# Fitting an antibody Fv to an Algoriphagus thioredoxin family protein

The binder covers a largely hydrophobic helix on this thioredoxin family protein, the loop that follows it, and two lysines on a nearby strand. The target comes from an unclassified Algoriphagus, and its sequence may represent a single domain.

Target: MSTLPKTKVKILHSSCCSIFPPIREQVERVAAGKNIQVEVEELSEMKDTMLYGALRFPSLVIHGKVYSYDEYAEDEKLVALLK

Starting Fv: VH: QVQLPESGPRLVKPSETLSLTCSVSGESITDSDYSWTWIRQHPGKGLEWIGNIDYSGSTDYSPSLKTRLTISIDTSKNQFYLRLNSATAADTAVYYCARVRLYIGIEGPRPTGMDVWGQGTTVTVSS VL: DIVMTQSPLSLPVTPGEPASISCRSSQSLLDNNGPNFLDWYLQKPGQSPQLLIYLAMFRASGVPDRFSGSGSGTYFTLKISRVEAEDVGVYYCMQSLEYPLTFGQGTKVEIK

Co-folded model of the target and the binder:
Amino acid sequence: MSTLPKTKVKILHSSCCSIFPPIREQVERVAAGKNIQVEVEELSEMKDTMLYGALRFPSLVIHGKVYSYDEYAEDEKLVALLK
Amino acid sequence: QVQLPESGPRLVKPSETLSLTCSVSGESITDSDYSWTWIRQHPGKGLEWIGNIDYSGSTDYSPSLKTRLTISIDTSKNQFYLRLNSATAADTAVYYCARVRLYIGIEGPRPTGMDVWGQGTTVTVSS
Amino acid sequence: DIVMTQSPLSLPVTPGEPASISCRSSQSLLDNNGPNFLDWYLQKPGQSPQLLIYLAMFRASGVPDRFSGSGSGTYFTLKISRVEAEDVGVYYCMQSLEYPLTFGQGTKVEIK
Repeated sequence: MSTLPKTKVKILHSSCCSIFPPIREQVERVAAGKNIQVEVEELSEMKDTMLYGALRFPSLVIHGKVYSYDEYAEDEKLVALLK
Repeated sequence: QVQLPESGPRLVKPSETLSLTCSVSGESITDSDYSWTWIRQHPGKGLEWIGNIDYSGSTDYSPSLKTRLTISIDTSKNQFYLRLNSATAADTAVYYCARVRLYIGIEGPRPTGMDVWGQGTTVTVSS
Repeated sequence: DIVMTQSPLSLPVTPGEPASISCRSSQSLLDNNGPNFLDWYLQKPGQSPQLLIYLAMFRASGVPDRFSGSGSGTYFTLKISRVEAEDVGVYYCMQSLEYPLTFGQGTKVEIK
């Protein structure tokens, strides 16, 4: 299989909570449906998440921009961010 | 693990160009989490920022050096460079390269934390 | 340009005792919706600088917890709860809110 450029996706979680929505699974699923290669990293400690200026959690970092997950939770909106 | 050795001539004659290379190992220079920095330290003095470059080639320069300064990047070699034209004795210093972590905010990336530094190279500008 | 002013410039210390270094900026380093863009660095004798604290309060990887940063706006403090012999060197604050990035003058910490 040829190597395609991977889209880096960071999932930012609140440091106060241990139960996370299955966002990684969703990202991987919608990316595969559009033949988009992704590299997913999940961050939850404040020392890491503070670097991204997120106002709400969970948040996504894609193409150097921060998005609130609740605004892009629908599959169609999420896949549009990955393109 | 990540290392940033600086290299280049240690003696530069006045009016010539000071040229240095920073070789990045242990990670890709194209990682969008970082930008790349040159810093210098004059003998017996503090630290002075020279300039930054990101993976796209976008630069920011110290105003005091801007007219003589070029910072460039070669992603295929995983290196970035410093050129300072018309060198004078005032350019004698230890030169460092460093990796800068980026804060990714709504208004775009900002530098925060130079978390990996090269070992430094002394450049003397003298006849 | 944002001017960074450190105090004291020289700090003789006794091992085991606390130490504190202050840094003032000529403008607030607080981003509207974010943190303070203030770093602390240590340059040990004969070595490259190393990052201690970023965004005013977070310790860099590998930095002992005896180091802490605090402050907001225009006044910041680096504290060492119990100084050790290996903590000697020159400490610098640096602002990264605006270009050009600017350092304080340095605080030389040495054993009495």

Binder residues are marked heavy or light and numbered sequentially along each chain; unmarked residues belong to the target. All structures and binding changes here are computed, not measured in the lab. Each step mutates the parent, the best design so far.

## Step 1: heavy I104L, heavy T112Y, light D31R, light N33G

Is this variant expected to improve on the parent?

Prediction: No, it is a large step backward. Heavy I104, in CDR-H3, packs against Y52 and shares a backbone hydrogen bond with L51, while the other three positions make little or no contact. The variant cannot be placed reliably, so the cause stays open.

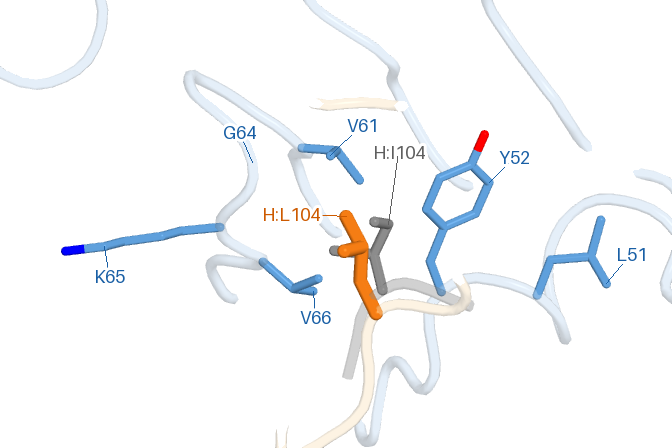
Heavy I104L beside L51, Y52 and V66, with the old side chain gray, the new one orange and target residues blue. Throughout, dashed lines are the polar contacts of just the one model drawn; the discussion ignores those that don't recur across predictions.

## Step 2: heavy R101G, heavy I104T, heavy I106R, light L55T

Do these mutations weaken predicted binding?

Prediction: Yes, they do. In the parent, these residues rest against L51, Y52, L55 and M50, respectively. The replacements are smaller or more polar and may erode that packing, though the new pose is uncertain.

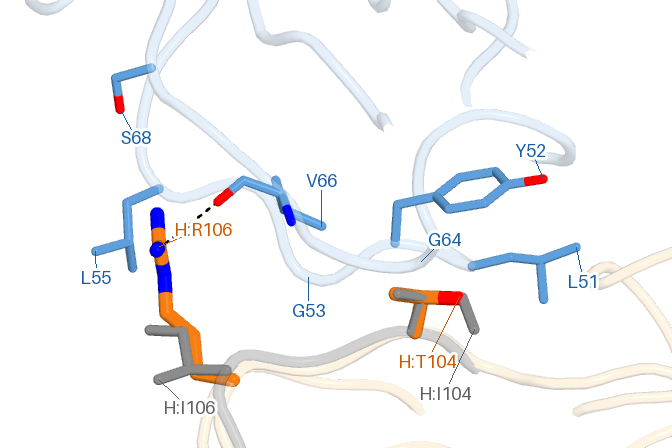
Heavy I104T and I106R near L51, Y52, G53 and L55.

## Step 3: heavy G105K, light F58L

With this pair, would binding get stronger?

Prediction: No, it would weaken sharply. Heavy G105 grazes Y52, and light F58, in CDR-L2, covers M46, K47 and M50. Lysine could crowd the loop and leucine could cover less of the helix, but no trustworthy pose emerges.

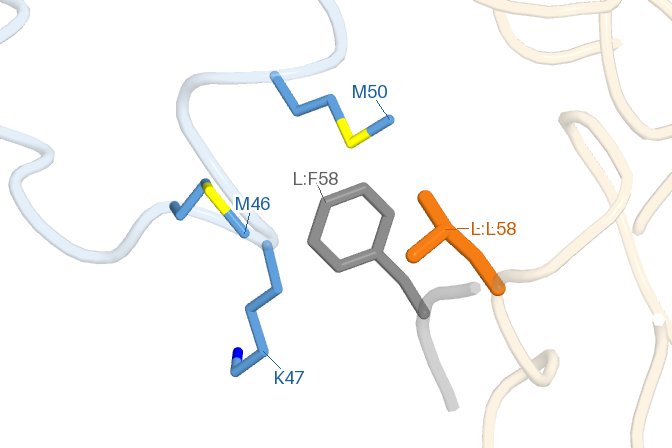
Light F58L beside M46, K47 and M50.

## Step 4: heavy T112F, light F58I

How does this variant compare with the parent in affinity?

Prediction: It falls short. A bulky ring replaces heavy T112, which only brushes L51, while light 58 loses the ring that lies on the helix. With the pose unresolved, either could be responsible.

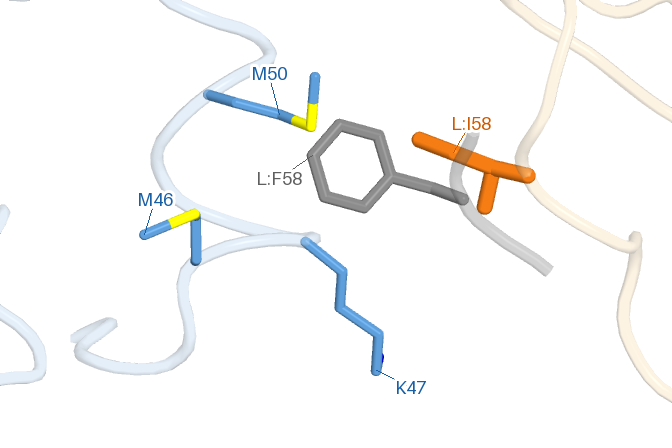
Light F58I beside M46, K47 and M50.

## Step 5: heavy I106Q

Is heavy I106Q an improvement over the parent?

Prediction: Yes, an improvement, and it becomes the parent. Glutamine keeps isoleucine's packing against L55 and adds a hydrogen bond to the G53 backbone. Its amide tip probably suits a loop with exposed backbone.

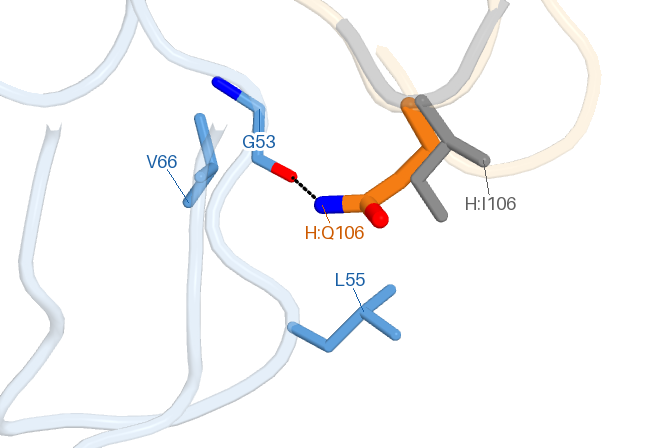
Heavy I106Q near G53, L55 and V66.

## Step 6: heavy D31S

Does heavy D31S weaken binding?

Prediction: Yes, it does. This CDR-H1 aspartate forms a salt bridge with K8, whereas the neutral serine makes no lasting contact. A new backbone hydrogen bond between heavy G105 and Y52 apparently fails to compensate.

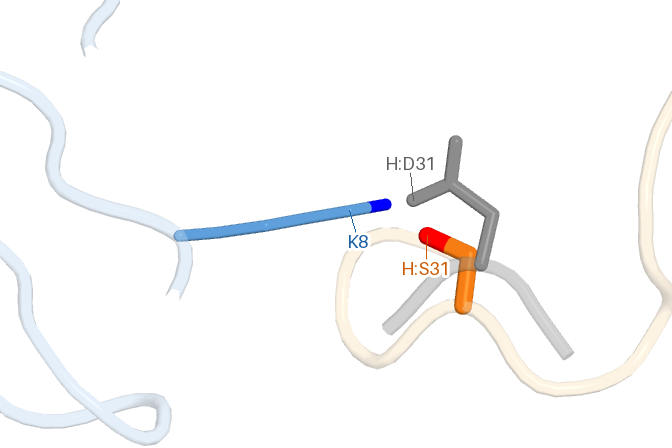
Heavy D31S near K8.

## Step 7: heavy Y103T, light F58Y

Would these mutations strengthen binding?

Prediction: No, it would become much weaker. Heavy Y103 lies against M50, L51 and G53, a span threonine is probably too short to cover. Light F58Y also brings a hydroxyl to the helix contact, and the uncertain pose leaves the two effects entangled.

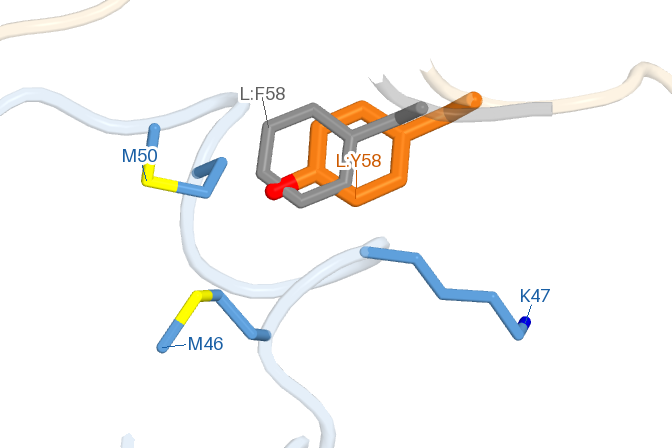
Light F58Y beside M46, K47 and M50.

## Step 8: heavy Y103K

How does the affinity of heavy Y103K compare with the parent's?

Prediction: It falls far short, with no dependable pose. This lone mutation suggests that the surface around M50, L51 and G53 prefers a broad aromatic ring to a flexible, charged chain.

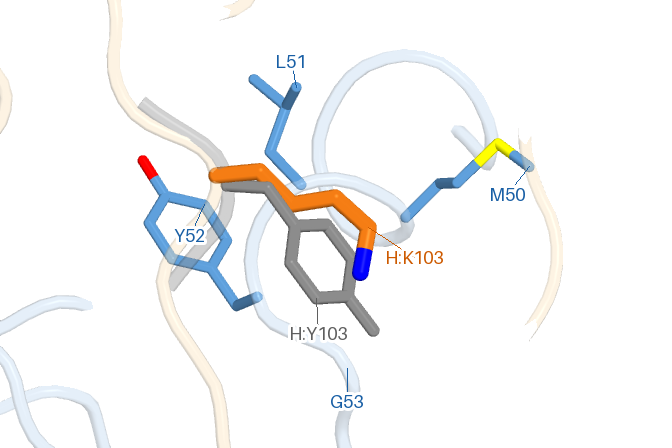
Heavy Y103K beside M50, L51, Y52 and G53.

## Step 9: heavy P109N, light D31G

Does this pair improve on the parent?

Prediction: Yes, and both mutations carry forward. Neither position holds a steady target contact before or after. Elsewhere, heavy Y103 gains packing against Y52, and heavy I104 gains a backbone hydrogen bond with G53. The loops may settle differently, but neither mutation can take sole credit.

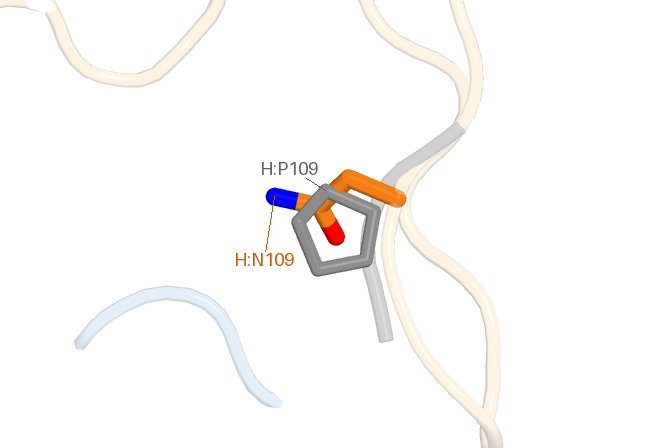
Heavy P109N, with no target residue close enough to draw.

## Step 10: heavy R101K, heavy Y103L

Do these mutations weaken binding?

Prediction: Yes, severely. Heavy R101 lies on L51 and hydrogen-bonds to Y52, while heavy Y103 spans M50, L51 and Y52. Keeping the charge at one and hydrophobicity at the other seems insufficient, although the new contacts are unresolved.

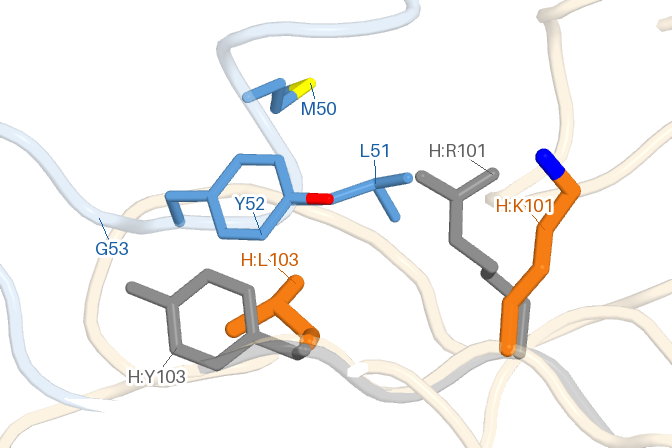
Heavy R101K and Y103L near M50, L51, Y52 and G53.

## Step 11: heavy D33S, light F58H

If the binder carried this pair, would binding get stronger?

Prediction: No, it would weaken greatly. Heavy D33, in CDR-H1, pairs with K10 and hydrogen-bonds to Y52. Serine removes its charge, while histidine offers the helix methionines a more polar ring. Both could hurt, and the pose is unreliable.

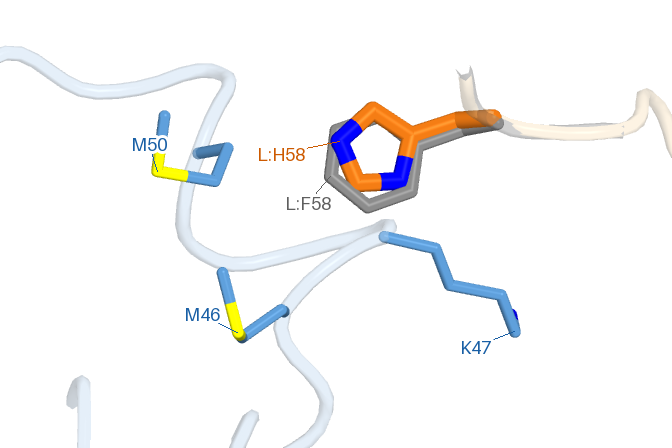
Light F58H laid onto the earlier design's pose, beside M46, K47 and M50.

## Step 12: heavy G105S

How does heavy G105S compare with the parent in affinity?

Prediction: It falls far below. Serine presses against G53, which glycine only skims. Heavy Q106 loses its hydrogen bond to G53, and heavy R101 comes close to the like-charged K10. Even a small side chain seems to disturb this loop's fit.

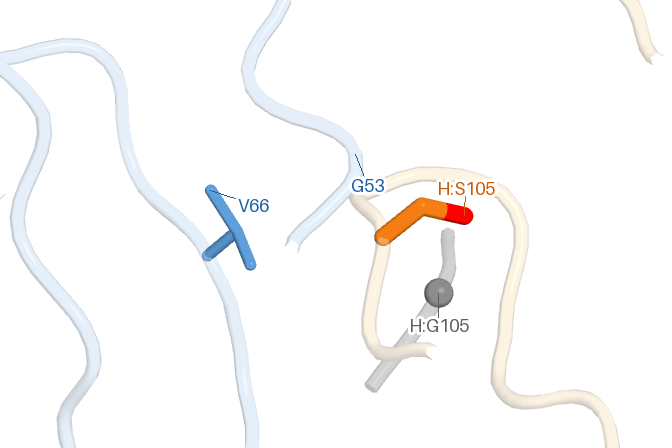
Heavy G105S near G53 and V66.

## Step 13: heavy L102I, heavy G113N, light Y99L, light L101F

Is this variant an improvement over the parent?

Prediction: Yes, and it becomes the parent. Heavy 102 still only brushes L51, heavy 113 now does too, and the two CDR-L3 positions stay clear of the target. The benefit looks indirect: heavy I104 gains packing against K65, and heavy N109 hydrogen-bonds to the G64 backbone. Meanwhile, heavy R101 loses its bond to Y52, heavy Y103 leaves M50, and light Y54 leaves L51. No single mutation is isolated.

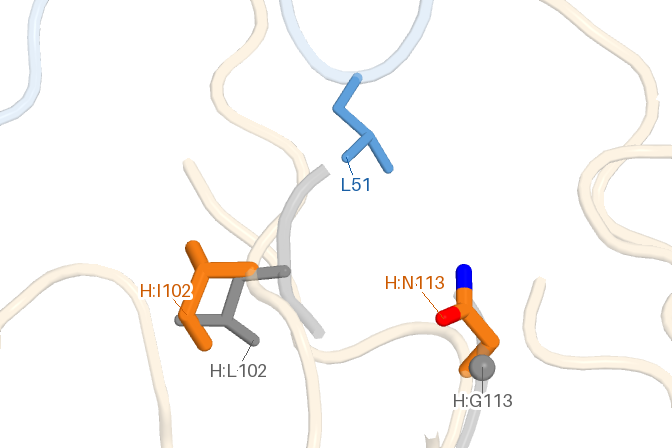
Heavy L102I and G113N near L51.

## Step 14: heavy D31Q, heavy Y103R, light Y54T, light F58M

Do these mutations weaken binding?

Prediction: Yes, greatly. Heavy R103 keeps tyrosine's packing and hydrogen-bonds to the M50 and Y52 backbones, and heavy Q106 gains contacts. However, heavy positions 31 and 33 lose their salt bridges, and heavy R101 leaves L51. Light 54, in the framework, loses its hydrogen bond and packing with K47, and light 58 no longer reaches M46. These losses probably outweigh the gains.

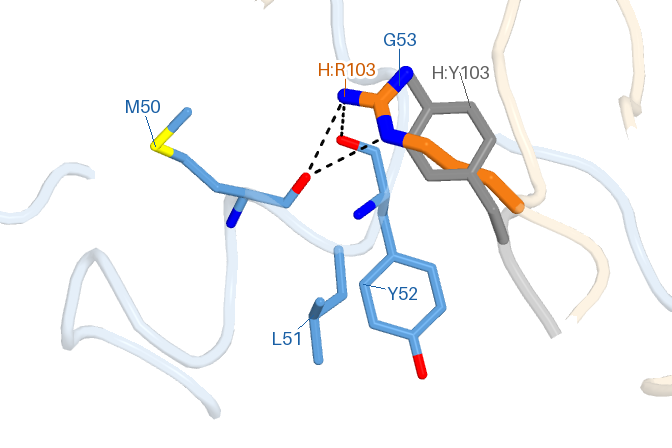
Heavy Y103R beside M50, L51, Y52 and G53.

## Step 15: heavy R101K, heavy I104A, light G31R, light P100T

Would this set strengthen binding?

Prediction: No, it would weaken sharply. Heavy 101 still meets L51, and the two light positions remain out of contact. Heavy A104 keeps its backbone bonds and Y52 contact but loses isoleucine's packing against V61, G64, K65 and V66. That loss is a plausible cause, though not tested alone.

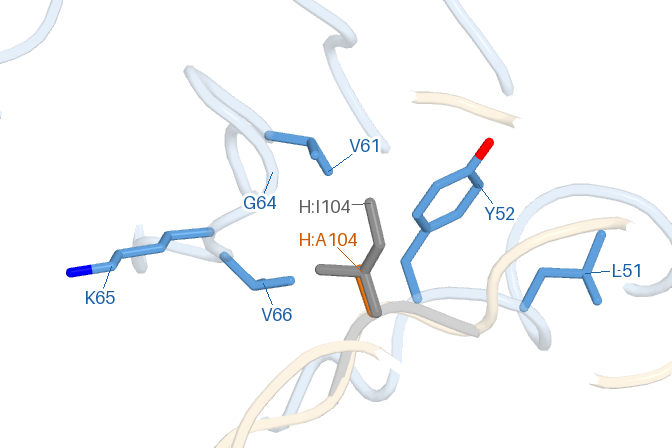
Heavy I104A near L51, Y52, V61, G64, K65 and V66.

## Step 16: heavy E107N

How does heavy E107N compare with the parent in affinity?

Prediction: It matches closely, and the parent stays. Neither side chain holds a target contact, and new packing between light P35 and M50 brings no evident benefit.

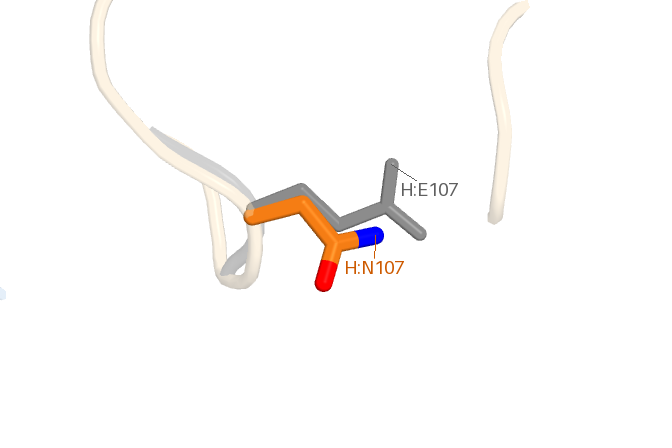
Heavy E107N, with no target residue close enough to draw.

## The final design

The best design comes from step 13 and includes the mutations of steps 5 and 9. It is predicted to bind far better than the start, with a confidently modelled interface.

Final Fv: VH: QVQLPESGPRLVKPSETLSLTCSVSGESITDSDYSWTWIRQHPGKGLEWIGNIDYSGSTDYSPSLKTRLTISIDTSKNQFYLRLNSATAADTAVYYCARVRIYIGQEGNRPTNMDVWGQGTTVTVSS VL: DIVMTQSPLSLPVTPGEPASISCRSSQSLLGNNGPNFLDWYLQKPGQSPQLLIYLAMFRASGVPDRFSGSGSGTYFTLKISRVEAEDVGVYYCMQSLELPFTFGQGTKVEIK

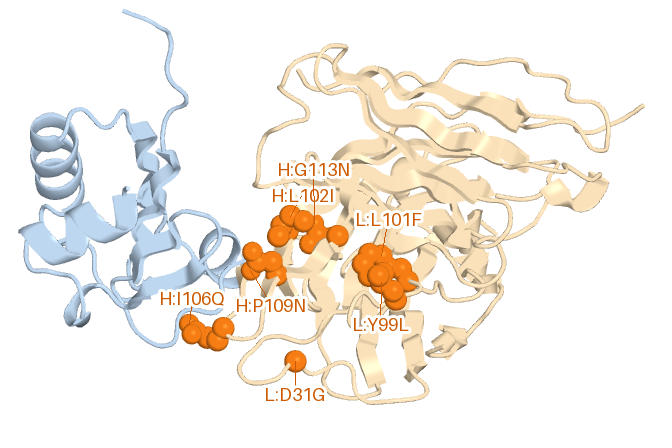
The final complex, with the target pale blue, the binder pale orange and side chains that differ from the start as orange spheres.

## What this target wants

The predictions favor a CDR-H3 that follows the target's loop closely. Single mutations support aromatic heavy Y103 against L51 and Y52, glycine at heavy 105, and heavy Q106 reaching the G53 backbone while packing against L55. They also support an acid at heavy 31 facing K8, which heavy D33 joins while also pairing with K10.

Other preferences are less certain because they rest on combined mutations. Heavy I104 supplies a branched hydrophobe between Y52 and V66, heavy R101 rests on L51, and heavy N109 bonds to G64. Light Y54, light L55 and light F58 cover the helix with aromatic and hydrophobic side chains.

The predictions argue against neutralizing the CDR-H1 acids, adding a side chain at heavy 105, shrinking heavy I104, or replacing the rings at heavy 103 and light 58.